# An antibody Fv against a bacterial ester cyclase

An arginine on a strand stands out at this site on a bacterial ester cyclase, next to a largely nonpolar surface formed by a helix, a loop and the C-terminal tail. Nothing here was measured at the bench: the structures and outcomes were all computed.

Target sequence: MERFTSEFLPTGDPALARKFISPDVVMHFGGGTQQGRDMYLGIVAANMKAFPDLKWTVEDMRAEGDTVAIRYTMTGTHEGPFAGVEATGRAIRAESMAFYRLAHGKIVEERAQLDMLSILQQMGAIPAP

Starting Fv: VH: EVQLVQSGPEVKKPGASIKVSCRASGYTFTGGLMTWVRQAPGQGLEWMGWIYPKFNIKNSAQKFQGRVTMTTDTSTSTAYMEVRSLRSDDTAVYYCARFRLVAASPNYFDYWGQGTLVTVSS VL: DIVMTQSPLSLPVTLGQPASISCRSSRGLVDSHGETRLNWFQQRPGQSPRRLIHNASNRLSGVPDRFSGSGSRTDFTLKISRVEAEDVGVYYCMQTLVDPFTFGQGTKVEIK

A model of the two together, with the target as the first chain:
């Protein structure tokens, strides 16, 4: 997992995706489920287009059996469409948590939560408290 | 061309409910709040609440909490606002509006529905 | 709740002359990114409201340049440099800093 976070996440490189991610990966993001490594790459590419300086900082990592849990801090500058909001130029900082299940040295399942309420507030899409 | 078209005027008795619809046509919901505002006859504007359709995030004024439900149907690009337990002082024109809170782009415009008159009389 | 207070509430004006409408908020309207969450709306007789100004001074697309907004923190002004017949209506300020969003009482502009 450390190489996935250090090598793949900063780049979104398709060759690294083949190394770390199963072709049949299942993703559970925000109450929806999606499948396939191409879909995974598309989501990563869209996020990097929205935030060209996107950074995922690992804050905590735990492993048990075939499961790895990671808590991230996401940072970036909002420079492309994201969550239905066109670029605002605002810096954002949000917490994320993800569970990864591994098989044969590859990610076969990810379940993640991103603090979308905080991101929308920081982008000015909804009012702050 | 984006338009917000609201349901027609209605007359209701006290204690009834009203559900006002607001259909977007032209463009889809993007990047803005769907906001509900009302105006009693001869009075000023009063904010009721907003909904962010993509994530179903919403808030309403405390005076309406418990009586107002805002929903959307993204398949039809339609927002709904329901007021339950109507009183005579709920008589007003009800508007839907779509606008961003922060920095409009050159190509982003606010949109307002035509208004829906709801009359509550015994 | 943030109270928005407009003055005057009634403003008779002469065509071609300037008009000025004041709005005061009960607290500062600057958000954490330095933007001022103050808006101006126009409602012509029998019509839906229309936003003229956002961020205290920025005109929306399609709003004539005779409309200008100014002010800071709690004190704001909408000016019409040369009033035209189509400017008749009620003008509202509104804050969008915090829920509940609140409007001023409105200023009715009419031609003398």
């Amino acid at each position: 997992m450390e190489r996935f976070t250090s090598e793949f996440l900063p780049t979104g490189d398709p060759a690294l995706a083949r190394k770390f991610i199963s072709p049949d990966v299942v993703m559970h993001f925000g109450g929806g489920t999606q499948q396939g490594r191409d879909m995974y790459l598309g989501i990563v590419a869209a996020n990097m287009k929205a935030f060209p300086d996107l950074k995922w900082t690992v804050e905590d990592m735990r492993a048990e059996g075939d499961t790895v849990a990671i808590r991230y801090t996401m940072t970036g500058t909002h420079e492309g469409p994201f969550a239905g909001v066109e670029a605002t130029g605002r810096a954002i900082r949000a917490e994320s948590m993800a569970f990864y299940r591994l098989a044969h040295g590859k990610i076969v399942e990810e379940r993640a939560q991103l603090d979308m309420l905080s991101i929308l507030q920081q982008m000015g899409a909804i009012p702050a408290p | 061309e984006v338009q917000l078209v609201q349901s027609g005027p209605e007359v209701k008795k006290p204690g009834a409910s009203i559900k006002v619809s607001c259909r977007a046509s032209g463009y889809t919901f993007t990047g803005g709040l769907m906001t509900w505002v009302r105006q009693a006859p001869g009075q000023g504007l009063e904010w009721m609440g907003w909904i962010y359709p993509k994530f179903n995030i919403k808030n309403s004024a405390q005076k309406f909490q418990g009586r107002v439900t805002m929903t959307t149907d993204t398949s039809t690009s339609t927002a709904y606002m329901e007021v339950r337990s109507l009183r005579s002082d709920d008589t007003a024109v009800y508007y839907c509006a779509r606008f961003r809170l922060v920095a409009a782009s050159p190509n982003y415009f606010d949109y307002w529905g035509q208004g829906t008159l709801v009359t509550v009389s015994s | 709740d943030i109270v928005m207070t407009q003055s005057p509430l009634s403003l008779p004006v002469t065509l071609g002359q300037p008009a000025s409408i004041s709005c005061r908020s009960s607290r500062g309207l600057v958000d954490s990114h330095g933007e001022t969450r103050l808006n101006w709306f126009q409602q012509r007789p029998g019509q839906s409201p229309r936003r003229l100004i956002h961020n205290a001074s920025n005109r929306l697309s399609g709003v004539p340049d005779r409309f200008s907004g100014s002010g800071s923190r709690t004190d704001f002004t909408l000016k019409i440099s040369r009033v035209e017949a189509e400017d008749v209506g009620v003008y509202y300020c509104m804050q969008t800093l915090v829920d509940p969003f609140t409007f001023g009482q409105g200023t009715k502009v009419e031609i003398k």

Binder residues are marked HC (heavy chain) or LC (light chain), and unmarked residues belong to the target. Numbering runs sequentially along each chain and follows no antibody scheme. Each round was built on and compared with the parent, the best design up to that point.

## The tail, the arginine and the loop

Round 1 tried HC W50T + LC H33T. HC Trp50 in CDR-H2 lay against Ile126 and Pro127 of the tail, while LC His33 in CDR-L1 rested on Arg90 and hydrogen-bonded to it. The variant came out far behind in the prediction and was dropped. It could not be placed reliably on the target, so its contacts were unknown. Threonine probably covered too little of the surface a ring had covered, though either substitution could have been responsible.

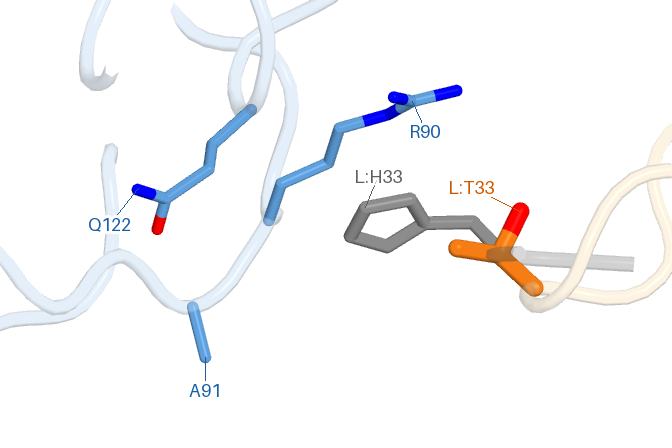
LC H33T near Arg90 and Ala91, with the variant laid onto the parent's pose, the old side chain in gray, the new one in orange and target residues in blue. Here and below, any dashes link polar atoms that lie close in one sampled model; only those that persist from model to model count as bonds in the text.

In round 2, HC G31V replaced a CDR-H1 glycine whose backbone hydrogen-bonded to that of Gly84. Predicted affinity was about level, and the parent stayed. The valine touched Gly84 but the hydrogen bond was gone, apparently an even trade.

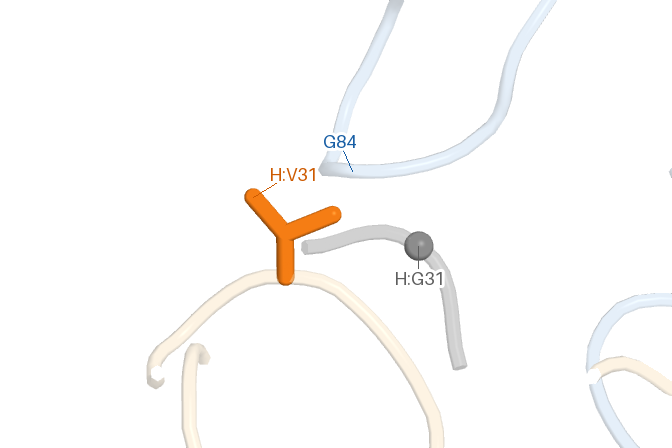
HC G31V beside Gly84, with the old binder laid onto the new pose.

## The helix and its neighboring loop

Round 3 made HC I57F in CDR-H2, where the isoleucine touched only Leu117 of the helix. Predicted affinity rose, and the variant became the parent. The phenylalanine kept Leu117 and also reached Met116 and Leu120, while LC Asp99 came into contact with Pro127. A broad ring likely buried more of this nonpolar helix face than the shorter, branched side chain could.

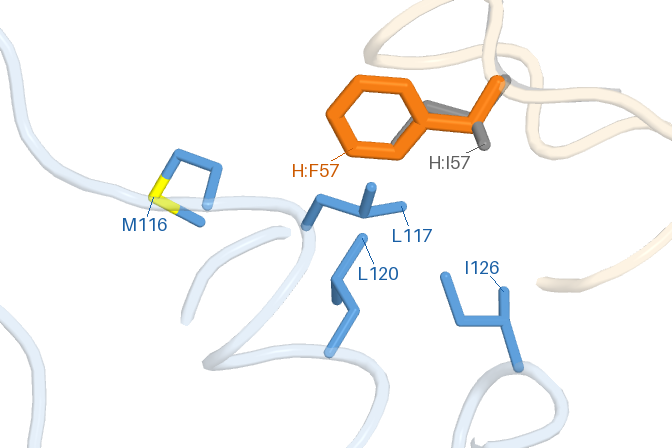
HC I57F with Met116, Leu117, Leu120 and Ile126.

HC Y52L + HC S105K followed in round 4. HC Tyr52 in CDR-H2 hydrogen-bonded to the backbone of Ala83 and leaned on Leu120 and Ile126, whereas HC Ser105 in CDR-H3 only grazed Glu86. The pair came out behind in the prediction and was not kept. Leucine preserved the nonpolar contacts but could not make the hydrogen bond, and lysine still only grazed Glu86. HC Arg100 gained a salt bridge to Glu86, and LC Asp99 left Pro127. The missing hydroxyl was a plausible cause, though it was not tested separately.

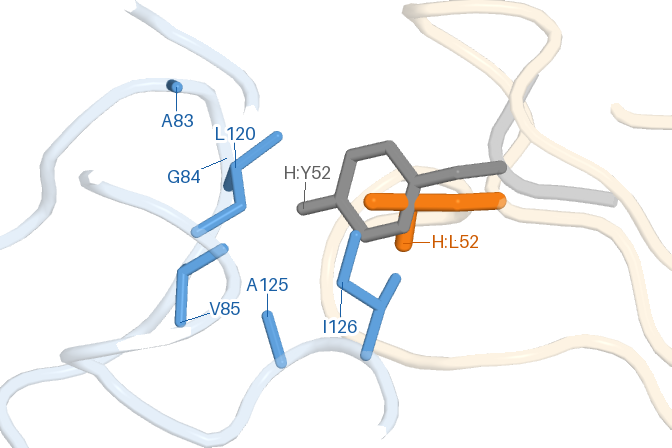
HC Y52L with Ala83, Leu120 and Ile126.

Round 5 combined HC Y52V + HC F55W. Next to the tyrosine that linked Ala83, Leu120 and Ile126, HC Phe55 sat against Ala83, Met116 and Leu120. Predicted affinity fell, and the parent was retained. Tryptophan kept the phenylalanine's partners, but valine lost the hydrogen bond and scarcely reached Leu120 or Ile126. HC Lys54 also lost touch with Ala83. This pointed toward the valine, without showing whether tryptophan was harmless.

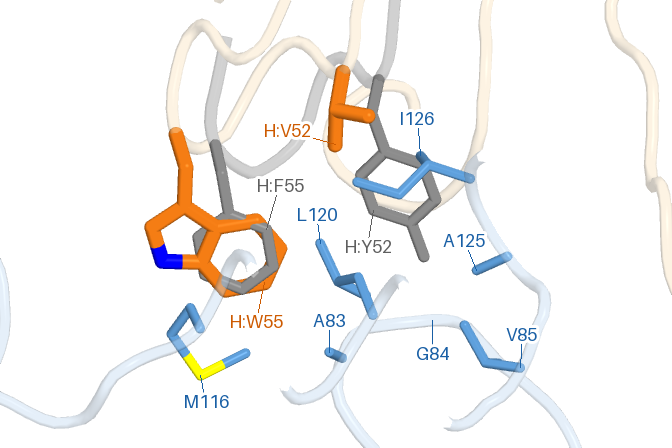
HC Y52V and HC F55W with Ala83, Met116, Leu120 and Ile126.

## The strand around Arg90

Round 6 tested LC H33Y + LC E35D in CDR-L1. The histidine lay on Arg90 and hydrogen-bonded to it, and the glutamate formed a salt bridge with it. The variant drew roughly even in the prediction and was not carried forward. Tyrosine still lay on Arg90 but hydrogen-bonded to the backbone of Ala91 instead, aspartate kept the salt bridge, and HC Arg100 paired with Glu86. A ring and a carboxylate remained beside the arginine, which may explain why so little changed.

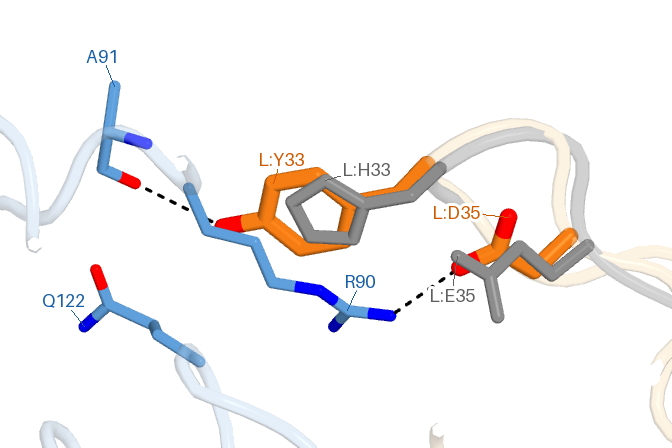
LC H33Y and LC E35D with Arg90 and Ala91.

## Around Ala83 and the helix

Round 7 made HC Y52T alone, replacing the tyrosine that bonded to the Ala83 backbone and touched Leu120 and Ile126. Predicted affinity fell, so the tyrosine stayed. Threonine merely brushed Ile126, and HC Lys54 again lost Ala83. This isolated a cost at position 52. Threonine has a hydroxyl too, but evidently on too short a side chain to reach the loop or fill the space beside the helix.

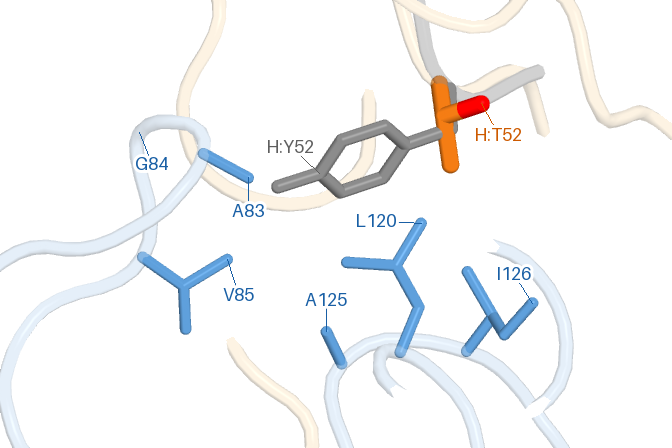
HC Y52T with Ala83, Leu120 and Ile126.

HC K54Q, in round 8, changed a CDR-H2 lysine that rested against Ala83. It came out ahead in the prediction and became the parent. Glutamine made the same contact, so the contacts did not explain the gain. Perhaps a neutral side chain was easier to shield from water beside an alanine than a charged one.

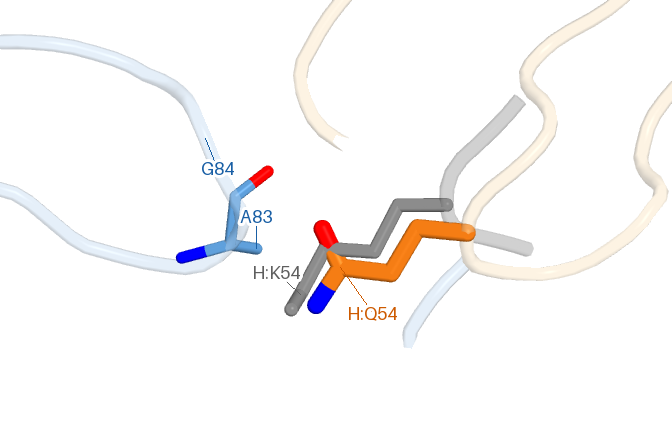
HC K54Q beside Ala83 and Gly84.

## Pro127, the helix and the tail backbone

Round 9 paired HC F57I + LC F101Y. HC Phe57 covered Met116, Leu117 and Leu120, and LC Phe101 in CDR-L3 met Pro127. Predicted affinity fell sharply, and the pair was discarded. Isoleucine retreated to Leu117 alone, while tyrosine stayed on Pro127. Elsewhere, HC Leu33 reached Pro127, HC Val102 reached Arg90, and LC Asp99 formed a backbone hydrogen bond with Ala128. HC Leu101 lost Ala125, and LC His33 lost its hydrogen bond to Arg90. Undoing the round 3 gain probably accounted for part of the fall, and the added hydroxyl may have contributed.

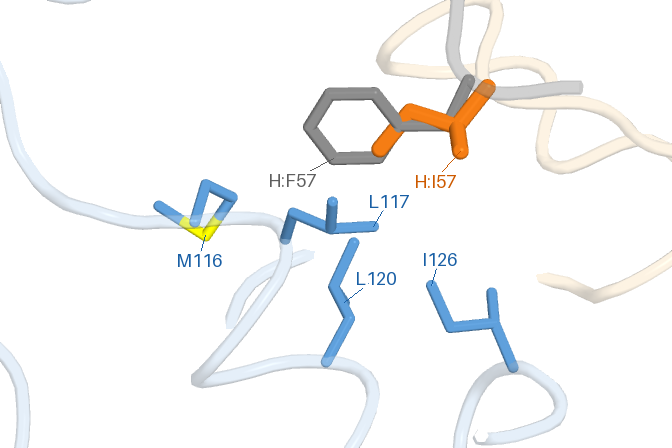
HC F57I with Met116, Leu117, Leu120 and Ile126.

Round 10 introduced HC M34L + LC F101L. HC Met34 in CDR-H1 had no stable contact with the target, and LC Phe101 touched Pro127. This variant came out ahead in the prediction and took over as parent. LC Leu101 kept the proline contact, and HC Leu34 still had no stable partner. The surrounding contacts shifted just as in round 9, so those shifts could not explain the opposite outcome. Leucine may have fitted the proline better, or the HC substitution may have helped the domain's internal packing.

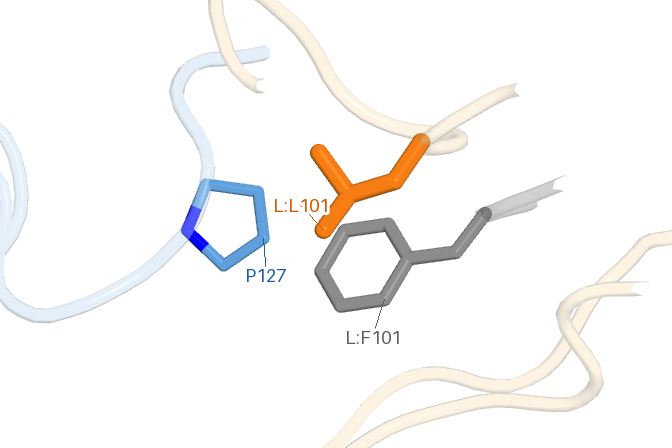
LC F101L beside Pro127.

In round 11 the substitutions were HC V102E + LC D99N. HC Val102 in CDR-H3 touched Arg90 and Gly124, while LC Asp99 in CDR-L3 touched Pro127 and bonded backbone to backbone with Ala128. Predicted affinity rose, and both were carried forward.

The glutamate lay against Val85 and Ala125 and made a backbone hydrogen bond with Gly124, but formed no salt bridge to Arg90. Asparagine kept the aspartate's contacts and added a hydrogen bond to the Ala128 backbone, as an amide can donate where a carboxylate cannot. LC Leu97 also bonded to that backbone, HC Leu101 regained Ala125, and HC Leu33 left Pro127. HC Arg100 exchanged a Glu86 salt bridge for a hydrogen bond to the Gly84 backbone. Better pairing with exposed backbone was the likely benefit, though neither substitution could be credited alone.

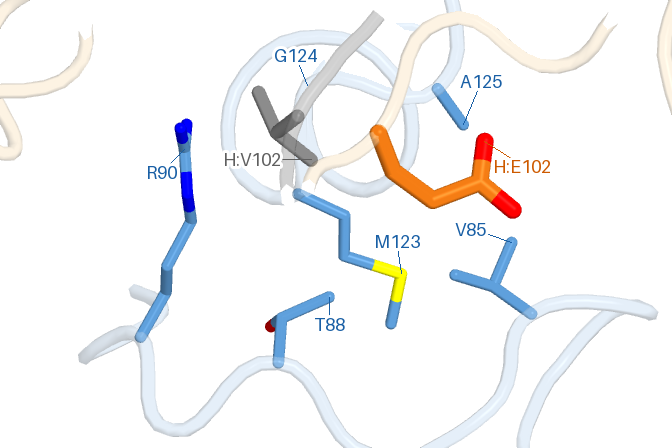
HC V102E with Val85, Arg90, Gly124 and Ala125.

## The CDR3 loops and their neighbors

Round 12 tried HC R100S + LC H33W. HC Arg100 in CDR-H3 hydrogen-bonded to the Gly84 backbone, and LC His33 rested on Arg90. The result came out behind in the prediction and was set aside. Serine made no lasting contact. Tryptophan stayed on Arg90, but LC Glu35 lost its salt bridge there and HC Glu102 lost Ala125. Serine was probably too short, and the bulky indole may have disturbed the acid's approach to the arginine.

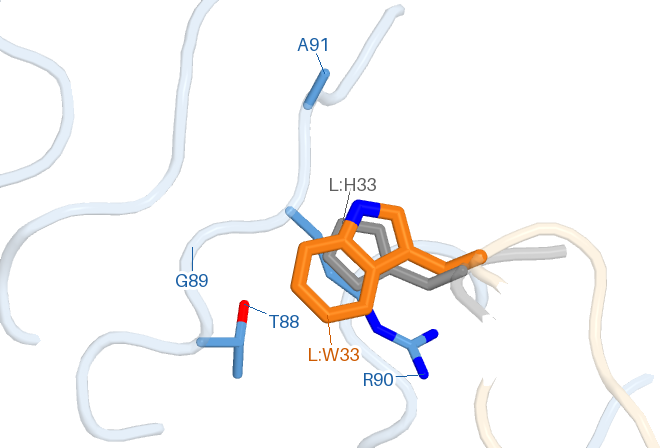
LC H33W with Arg90 and Ala91.

HC E102G + HC P106S made up round 13. The glutamate touched Val85 and Ala125 and bonded to Gly124 through its backbone, while HC Pro106, also in CDR-H3, had no consistent partner. Predicted affinity fell, leaving the parent in place. Glycine only skimmed Met123 and Gly124, without the hydrogen bond, and serine found no partner either. Lost packing offered one explanation. Both substitutions also tend to make a loop more flexible and so costlier to order on binding.

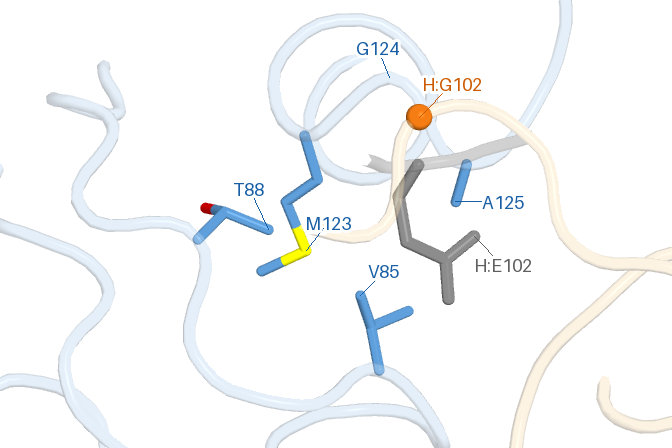
HC E102G with Val85, Met123, Gly124 and Ala125.

Round 14 replaced a pair of tyrosines, with HC Y52G + HC Y108R. HC Tyr52 linked the Ala83 backbone with Leu120 and Ile126, and HC Tyr108 in CDR-H3 lay against Glu86 and hydrogen-bonded to its backbone. The variant came out far behind in the prediction and was dropped. Neither new residue held a contact, even though arginine's charge complemented Glu86. New contacts from HC Ala104 to Thr88 and from LC Arg37 to the Gly124 backbone did not compensate. Each tyrosine had supplied both packing and a hydrogen bond, and losing them together likely explained the size of the fall.

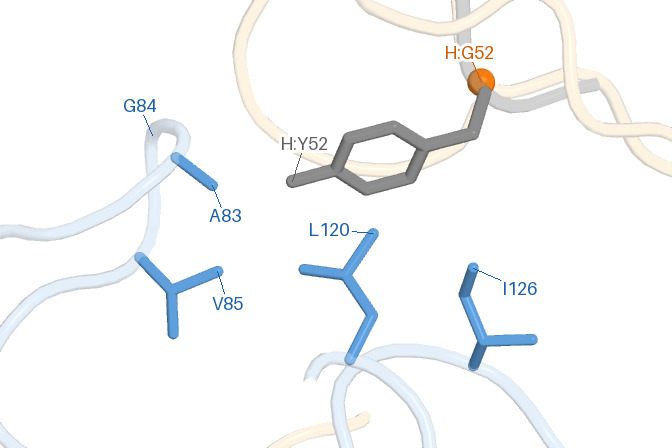
HC Y52G with Ala83, Leu120 and Ile126.

Round 15 made LC L97G in CDR-L3, where the leucine's backbone hydrogen-bonded to that of Ala128. Predicted affinity was essentially unchanged, and the parent stood. Glycine made the same bond, suggesting that the side chain contributed little.

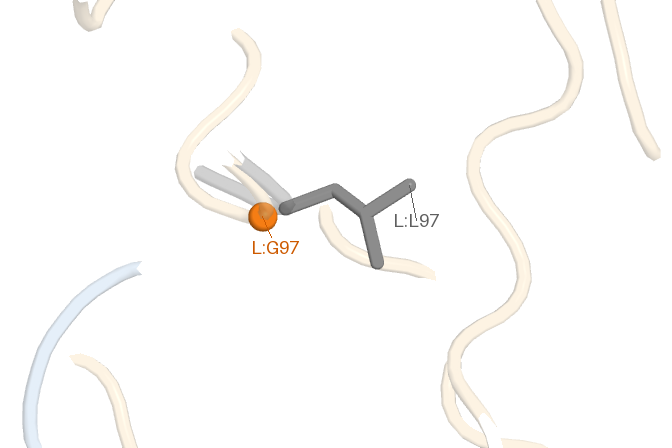
LC L97G, with no target residue close enough to be drawn.

## The resulting complex

The best design overall came from round 11 and carried HC M34L + HC K54Q + HC I57F + HC V102E + LC D99N + LC F101L. It came out far ahead of the starting Fv in the prediction, with a confidently modelled interface.

Final Fv: VH: EVQLVQSGPEVKKPGASIKVSCRASGYTFTGGLLTWVRQAPGQGLEWMGWIYPQFNFKNSAQKFQGRVTMTTDTSTSTAYMEVRSLRSDDTAVYYCARFRLEAASPNYFDYWGQGTLVTVSS VL: DIVMTQSPLSLPVTLGQPASISCRSSRGLVDSHGETRLNWFQQRPGQSPRRLIHNASNRLSGVPDRFSGSGSRTDFTLKISRVEAEDVGVYYCMQTLVNPLTFGQGTKVEIK

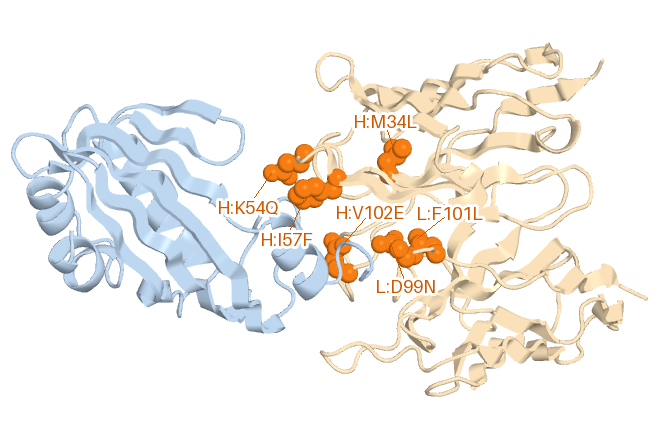
The whole final complex, with the target in pale blue, the binder in pale orange and the side chains that differ from the start as orange spheres.

## What this target wants from a binder

The predictions favored aromatic coverage of the helix face at Met116, Leu117 and Leu120, supplied by HC Phe55 and HC Phe57, with phenylalanine preferred to isoleucine at 57. They favored tyrosine at HC 52, which touched helix and tail while bonding to the Ala83 backbone. Every variant with a smaller residue there fell behind. Nearby, HC 54 did better with neutral glutamine than with lysine.

Along the tail, the favored design covered Ile126 and Pro127 with nonpolar side chains: HC Leu33, HC Trp50, HC Leu101 and LC Leu101. It hydrogen-bonded to exposed backbone through HC Arg100, HC Glu102, HC Tyr108 and LC Asn99, although these were only ever changed in pairs. Arg90 was met by the acids LC Asp31 and LC Glu35 and by a ring at LC 33, where tyrosine was tolerated alongside LC Asp35.

The predictions argued against shrinking the CDR-H2 aromatics and, less certainly, against stripping side chains from CDR-H3 or placing tryptophan beside Arg90. Positions that bonded only through their backbone, HC 31 and LC 97, tolerated the substitutions tried but offered no predicted gain.